# Changing a minibinder against an EthD domain-containing protein

The target was an EthD domain-containing protein from Nocardiaceae.

Target sequence: MITLTMLLTKRDDLTDEEFRRYYEERHVPLVARLVKARPVSYVRHHRLDNDLARRLATGRGDTVDKETTAITHITFATRTDAEHLIEAMLEPSVREALAADEGRFIAEGGIRWLTTGDPDDDSPS

Starting binder sequence: GYRIVAAYKLDDDFYALVREYEDGTYEVALAIREEDDDWHRFRMEEYKDLESAKKYARLFTKKD

Co-folded model of the target and the binder:
């Protein structure tokens, strides 16, 4: 499988709770209506306000990520399905609508992308 | 396996489903109709109780 991952940074003027509510209640339904795609799953992970990561990182001499508000995974069975989502998201009217809504809760430049998965599934079709 | 225990229609081509699994968890999935009257389903969120799953699934029927 191949996963597209988004690392999201909220706007400075929102709380984590306000970001989460907007994301889940407004933005996710909008994406589902606008973007024709064949994922296996579309999952969001919201950061928690607790000490667990800090305790572990301190004990190991590592750092804690303080920028990322949420992590989103969009998983596909095939590279071709991932490519189809990318094309759908880059359609000009879709891109404009998504960017406008993202500006309501995501910081400027606040979306970072990466891909993960099995290298054997990453063959161009 | 799973069974569908709730369905919320957005339109003729788009549903939000609540799926009960044998381990007692509830999953919200979206179902989107494709050209050949086939349905593509994908997972959105999991819950331990039915009412929380229904509450989340109903968000997809809201327009505001």
């Amino acid at each position: 499988m191949i996963t597209l991952t988004m690392l999201l940074t909220k706007r400075d003027d929102l709380t984590d709770e306000e970001f989460r509510r907007y994301y889940e209640e407004r933005h996710v339904p909008l994406v589902a209506r606008l973007v024709k795609a064949r994922p296996v799953s579309y999952v969001r992970h919201h950061r928690l306000d607790n000490d667990l990561a800090r305790r572990l990182a301190t004990g190991r001499g590592d750092t804690v990520d303080k920028e990322t508000t949420a992590i989103t995974h969009i998983t596909f069975a095939t590279r071709t399905d991932a490519e189809h989502l990318i094309e759908a998201m880059l359609e000009p009217s879709v891109r404009e609508a998504l960017a406008a809504d993202e500006g309501r809760f995501i910081a400027e430049g606040g979306i970072r992308w990466l891909t993960t998965g099995d290298p054997d599934d990453d063959s161009p079709s | 396996g799973y069974r569908i225990v709730a369905a919320y229609k957005l339109d003729d081509d788009f549903y939000a489903l609540v799926r009960e699994y044998e381990d007692g968890t509830y999953e919200v999935a979206l179902a989107i109709r494709e050209e050949d009257d086939d349905w593509h389903r994908f997972r959105m969120e999991e819950y331990k109780d039915l009412e929380s799953a229904k509450k989340y699934a109903r968000l997809f029927t809201k327009k505001d």

All structures and binding changes here came from a computer model's assessment of each variant's interface, and none was measured.

## Step 1: H40->N/F42->Y/F60->L

H40->N/F42->Y/F60->L was computed to be unfavorable relative to the starting design. On the binder's fourth strand, an amide replaced an imidazole and a phenyl ring gained a hydroxyl, while the helix lost an aromatic ring. Neither this variant nor the starting design could be placed reliably on the target, so no contacts explained the difference. The starting design remained the running best.

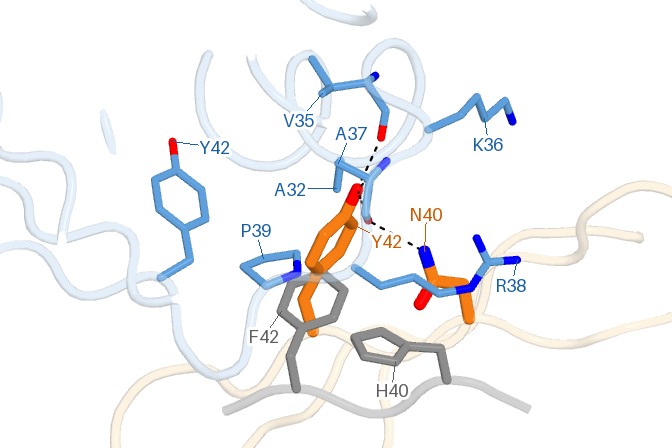
F42->Y and H40->N near target K36, A37, R38, P39 and Y42, with old side chains in gray, new ones in orange and target residues in blue. In every panel, a dashed line is a polar contact in that particular model; the text follows the consensus of the predictions, so the two can differ.

## Step 2: F42->G/F60->Y

With F42->G/F60->Y, predicted affinity decreased. Glycine removed a side chain from the fourth strand, and tyrosine added a hydroxyl on the helix. Glycine tends to destabilize strands, which may have mattered, but the binding mode was still uncertain.

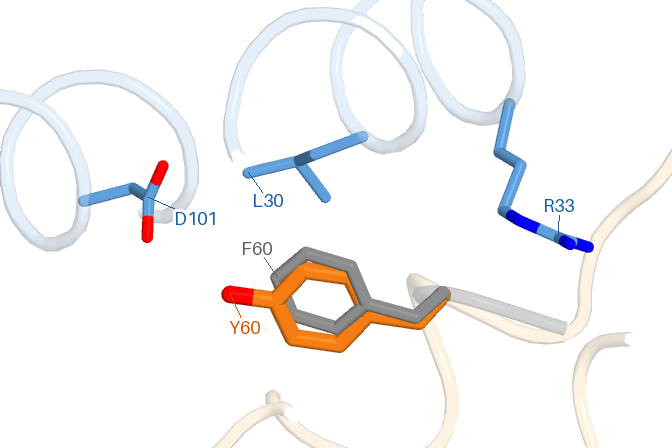
F60->Y with target L30, R33 and D101, the old binder superposed on the new pose.

## Step 3: L30->I/L59->I

L30->I/L59->I was predicted to be harmful. These binder residues, on the third strand and the helix respectively, kept their size and hydrophobicity but now branched closer to the backbone. Without a dependable model of the complex, the loss could not be traced to either.

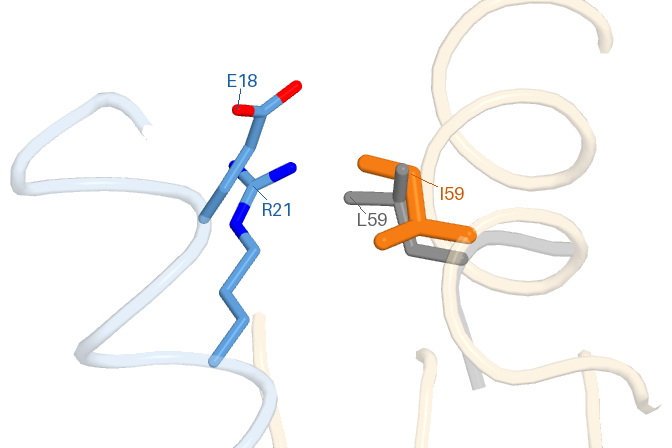
L59->I with target E18 and R21, the old binder overlaid on the new pose.

## Step 4: I32->L/K62->E

I32->L/K62->E left predicted affinity about the same. It reshaped a hydrophobic side chain on the binder's third strand and reversed a charge in a loop. The binder still had no settled position on the target, and neither change was kept.

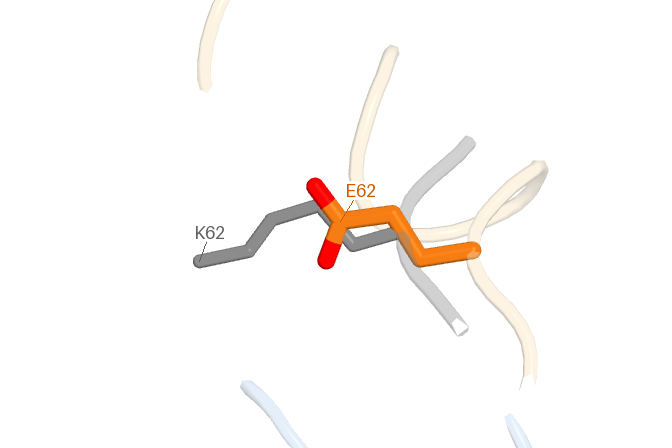
K62->E, with no target residue near enough to be drawn.

## Step 5: M44->Y

Predicted affinity decreased with M44->Y. A flexible side chain on the binder's fourth strand gave way to a bulky ring, but the placement was too uncertain to show why that hurt. The starting design stayed the running best.

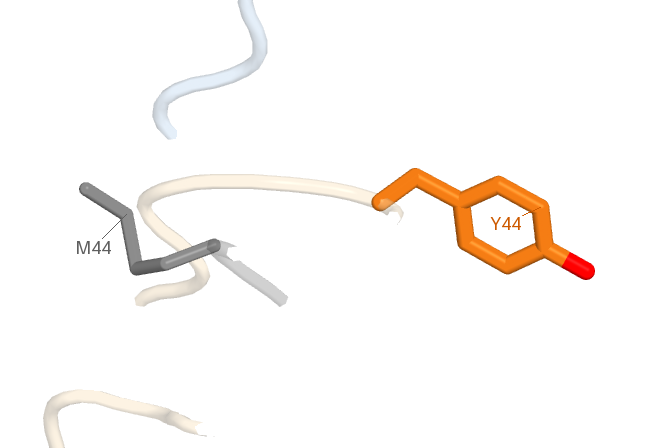
M44->Y, with the old binder superposed on the new pose and no target residue close enough to show.

## Step 6: E34->F

E34->F was computed to be strongly favorable, and the variant became the running best. For the first time the binder took a well-defined position, with F34 on its third strand lying against the target loop residues K36, A37 and R38. Glutamate might seem the natural partner for this basic loop, but lysine and arginine also have long hydrocarbon stems. Together with alanine, these probably offered a good surface for a flat, nonpolar ring.

In this complex the binder's fourth strand paired with a target strand, through backbone hydrogen bonds from binder R43 to target V40 and Y42. The binder's helix rested against the target helix bearing E25, V28, P29 and A32.

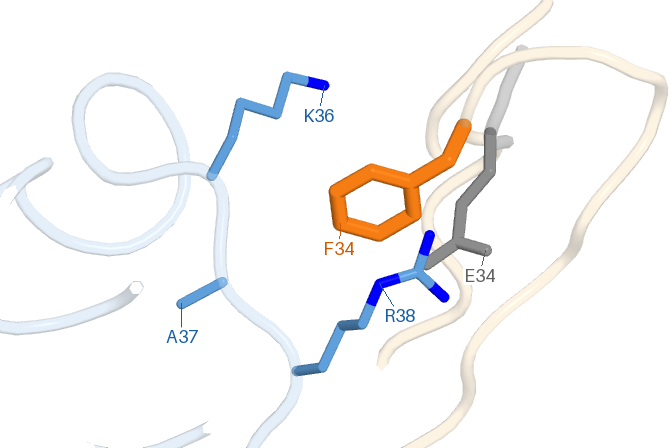
E34->F beside target K36, A37 and R38.

## Step 7: L10->D/M44->R/F60->Y

L10->D/M44->R/F60->Y was predicted to be very harmful, and the binder lost its defined position. In the running best, L10 on the first strand had leaned on target R33. Binder M44 had touched target Y42 and made a backbone hydrogen bond to target R44, while binder F60 had covered target V28, P29 and A32.

All three changes made hydrophobic contact residues more polar, and the new arginine may also have been repelled by target R44. Their separate effects could not be distinguished.

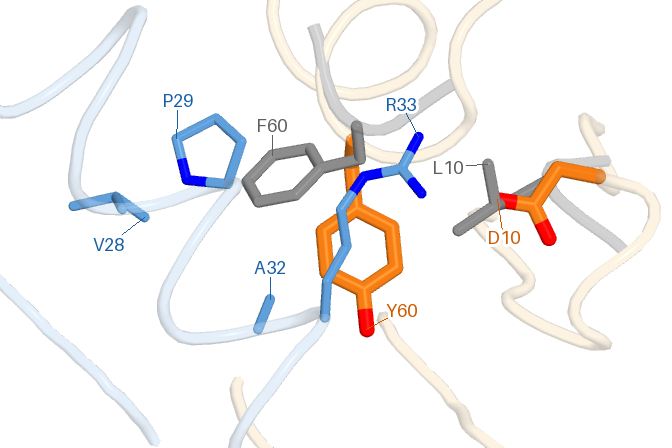
F60->Y and L10->D with target V28, P29, A32 and R33, the variant overlaid on the earlier pose.

## Step 8: F34->I/E45->S/F60->L

F34->I/E45->S/F60->L was predicted to be harmless, though it brought no clear gain and was not kept. Binder I34 reached only R38 of the target loop. On the fourth strand, serine removed a negative charge near target E24 and just grazed target R44. Binder L60 retained target P29, gave up V28 and A32, and made a backbone hydrogen bond to target R33.

Elsewhere, binder I32 left target K36, while binder F14 on the second strand settled against target A32 and R33. The new contacts and reduced repulsion may have offset the lost packing.

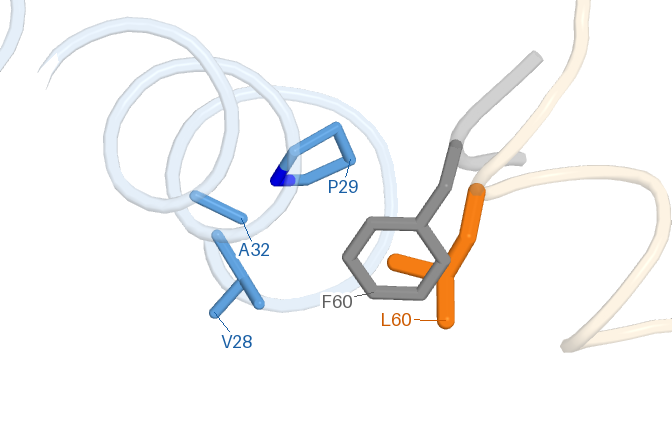
F60->L beside target V28, P29 and A32.

## Step 9: H40->N/R43->P/L59->I

Predicted affinity decreased sharply with H40->N/R43->P/L59->I, and the binder shifted on the target. Binder H40 had rested on target R38 and P39 and hydrogen-bonded to the P39 backbone. N40 instead bonded to the backbone of target V35 and A37 and touched K36. Binder P43 kept the backbone bond to target Y42 but lost the one to V40, consistent with proline having no amide hydrogen to donate. Binder I59 only brushed target E24 and E25, whereas L59 had packed against E25.

Binder D11 gained a salt bridge to target R33, and binder F14 met target P29 and A32. However, binder L10, I32 and F34 parted from target R33, K36 and R38, respectively. Disturbed strand pairing was a plausible cause of the loss, although proline was not tested alone.

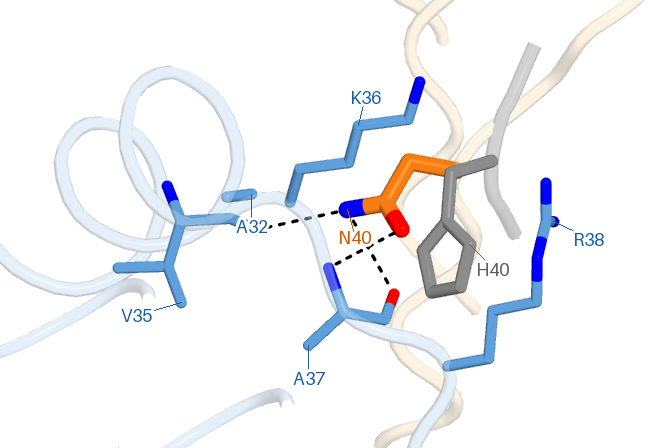
H40->N with target V35, K36, A37 and R38, the old binder superposed on the new pose.

## Step 10: I32->N/R43->V

I32->N/R43->V was computed to be highly unfavorable, leaving no reliable binding mode. Binder I32 had packed against target K36, a role for which polar asparagine was probably ill suited. Binder R43 had lain against target S41 while pairing with the target strand. Valine can make the same backbone bonds and generally suits strands, so lost side-chain packing at either position was a reasonable explanation.

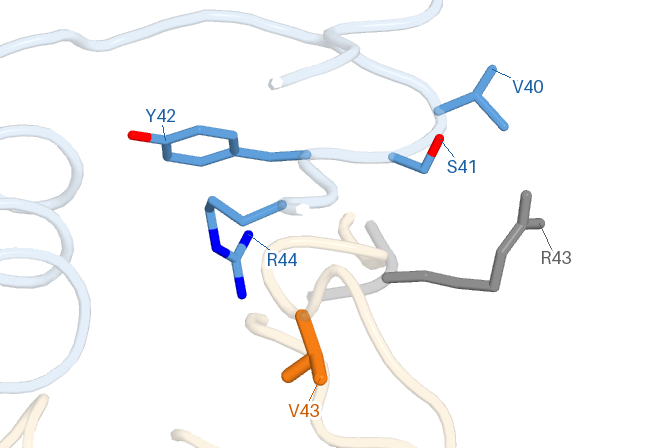
R43->V with target V40, S41, Y42 and R44, the variant placed on the earlier pose.

## Step 11: F42->Y/F60->L

F42->Y/F60->L caused a large decrease in predicted affinity, and the complex became uncertain. Binder F42 had sat against target P39, V40 and Y42, and binder F60 against target V28, P29 and A32. Both of these largely hydrophobic patches were altered at once, so this variant alone could not show which mattered more.

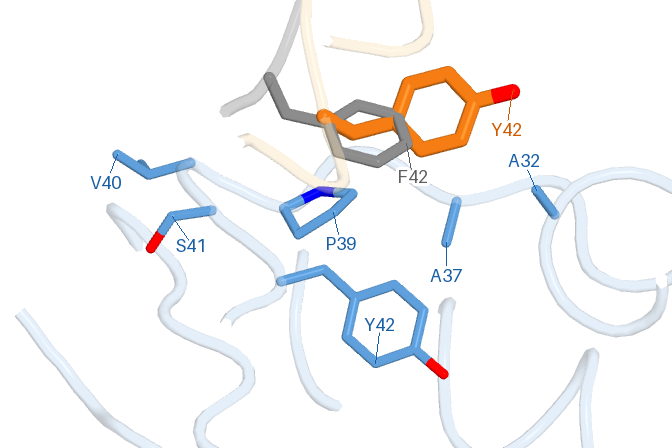
F42->Y with target P39, V40, S41 and Y42, the variant superposed on the earlier pose.

## Step 12: F60->L

On its own, F60->L was predicted to be severely harmful, and again the binder could not be placed with confidence. This change was therefore enough to produce a loss like that in step 11. The smaller leucine probably covered too little of the patch formed by target V28, P29 and A32. It had been tolerated in step 8, where binder F14 reached the same target helix, suggesting that the need for the ring depended on the surrounding contacts.

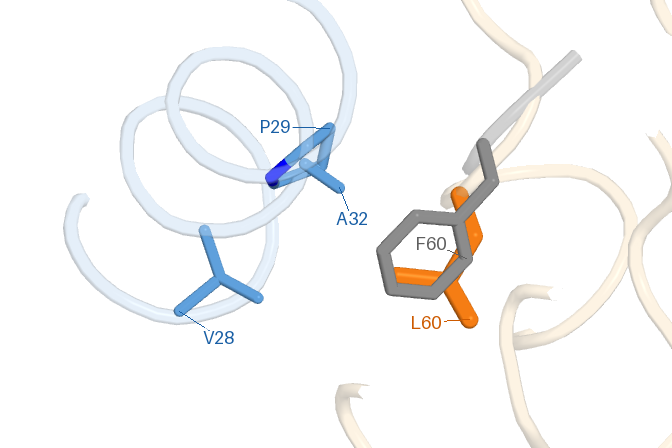
F60->L with target V28, P29 and A32, the variant overlaid on the earlier pose.

## Step 13: L10->Y/D49->K/L59->I

With L10->Y/D49->K/L59->I, predicted affinity increased, and all three changes joined E34->F in the running best. Binder Y10 and I59 kept their predecessors' partners, target R33 and E25 respectively. Binder loop position 49 made no consistent target contact with either charge.

The contact differences lay elsewhere. Binder F14 came to rest on target A32 and R33, and binder F60 traded its contact with target A32 for a backbone hydrogen bond to target R33. Binder E45 was also no longer close to the like charge of target E24. Better seating against the target helix may have explained the gain, but no single change could be credited.

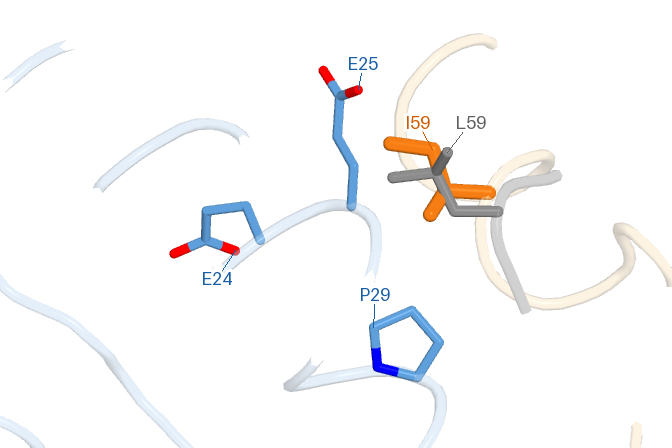
L59->I beside target E24, E25 and P29.

## Step 14: F34->L/I59->L

F34->L/I59->L was computed to be unfavorable and was dropped. Binder L34 still touched target K36 and R38 but missed A37, while binder position 59 stayed against target E25. Backbone hydrogen bonds from binder R33 to target K36 and from binder F60 to target R33 disappeared, as did the packing of binder Y56 against target E24. Leucine may have fitted the loop less fully than phenylalanine, although the reversion in the helix could also have contributed.

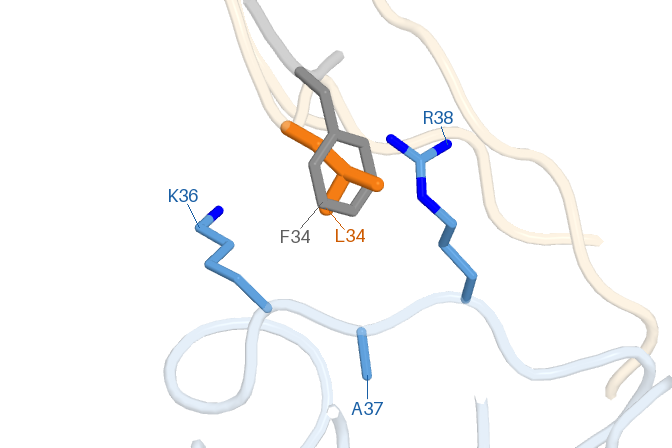
F34->L beside target K36, A37 and R38.

## Step 15: F42->Y/F60->L

F42->Y/F60->L was predicted to be helpful, and both changes entered the running best. Binder Y42 kept the contacts of F42 with target P39, V40 and Y42. Binder L60 held on to target P29 but lost V28 and the backbone bond to target R33, so the contacts did not explain the gain.

The same pair had been strongly unfavorable in step 11, and only the changes from step 13 distinguished the two variants. Perhaps binder F14, now lying against target A32 and R33 as in step 8, made the ring at position 60 dispensable.

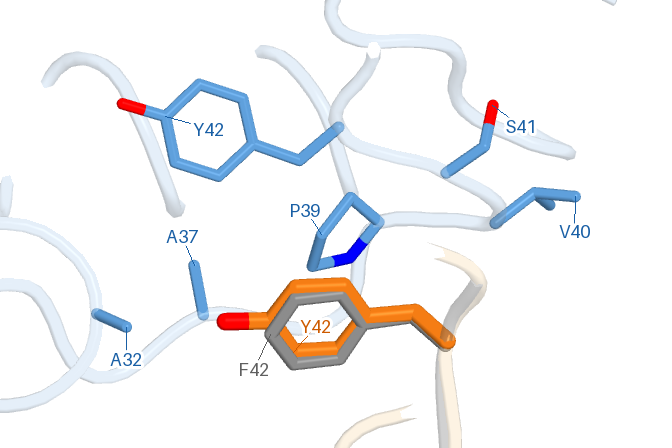
F42->Y beside target A32, A37, P39, V40, S41 and Y42.

## Step 16: F34->W

F34->W decreased predicted affinity and was not kept. Where phenylalanine had spanned target K36, A37 and R38, tryptophan lay against V35 and K36 and hydrogen-bonded to the A37 backbone. Target K36 also lost its packing with binder I32 and its hydrogen bond to the backbone of binder R33. The larger ring apparently disturbed its neighbors more than its new bond could repay.

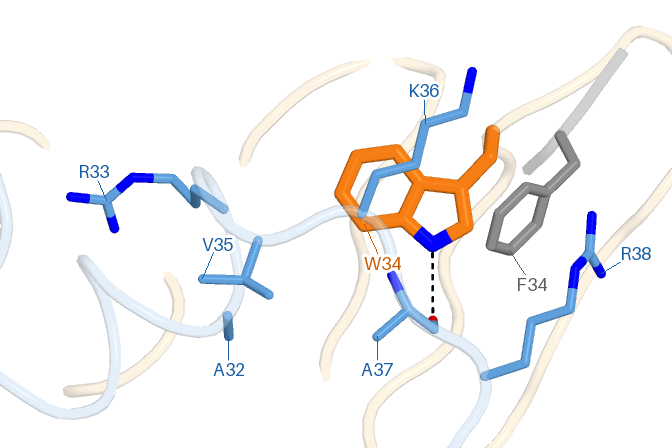
F34->W beside target V35, K36, A37 and R38.

## The resulting design

The overall best was the design from step 15, carrying L10->Y/E34->F/F42->Y/D49->K/L59->I/F60->L. Its predicted affinity was far above that of the starting design, and its interface was modelled with confidence.

Final binder sequence: GYRIVAAYKYDDDFYALVREYEDGTYEVALAIRFEDDDWHRYRMEEYKKLESAKKYARILTKKD

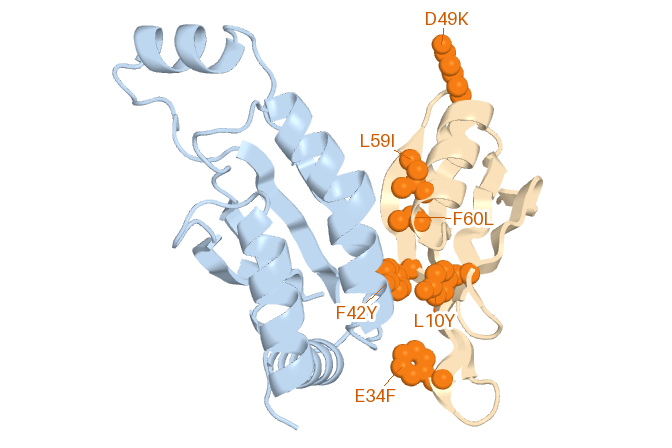
The whole final complex, with the target in pale blue, the binder in pale orange and side chains that differ from the start as orange spheres.

## What the predictions favored

The clearest preference was for phenylalanine at binder position 34, against target K36, A37 and R38, with hydrophobic I32 nearby. Glutamate at 34 fared much worse and tryptophan worse. The aliphatic replacements, tried only alongside other changes, covered less of the loop and brought no gain.

Along target residues 39 to 44, the favored designs paired their fourth strand with the target. They used histidine at binder position 40, an aromatic ring at 42, arginine with its backbone available for hydrogen bonding at 43, and methionine at 44. In the final model, binder D38 also formed a salt bridge with target R38, and binder Y56 hydrogen-bonded to target E24 and R44, though neither position was varied.

Against the target helix, the predictions favored hydrophobic or aromatic side chains at binder positions 10, 14, 59 and 60. They disfavored combinations that put proline in the pairing strand, charges at binder positions 10 and 44, or a polar residue at 32. They also argued against shrinking binder F60 without other support, since leucine was tolerated there only in designs where binder F14 lay against target A32 and R33.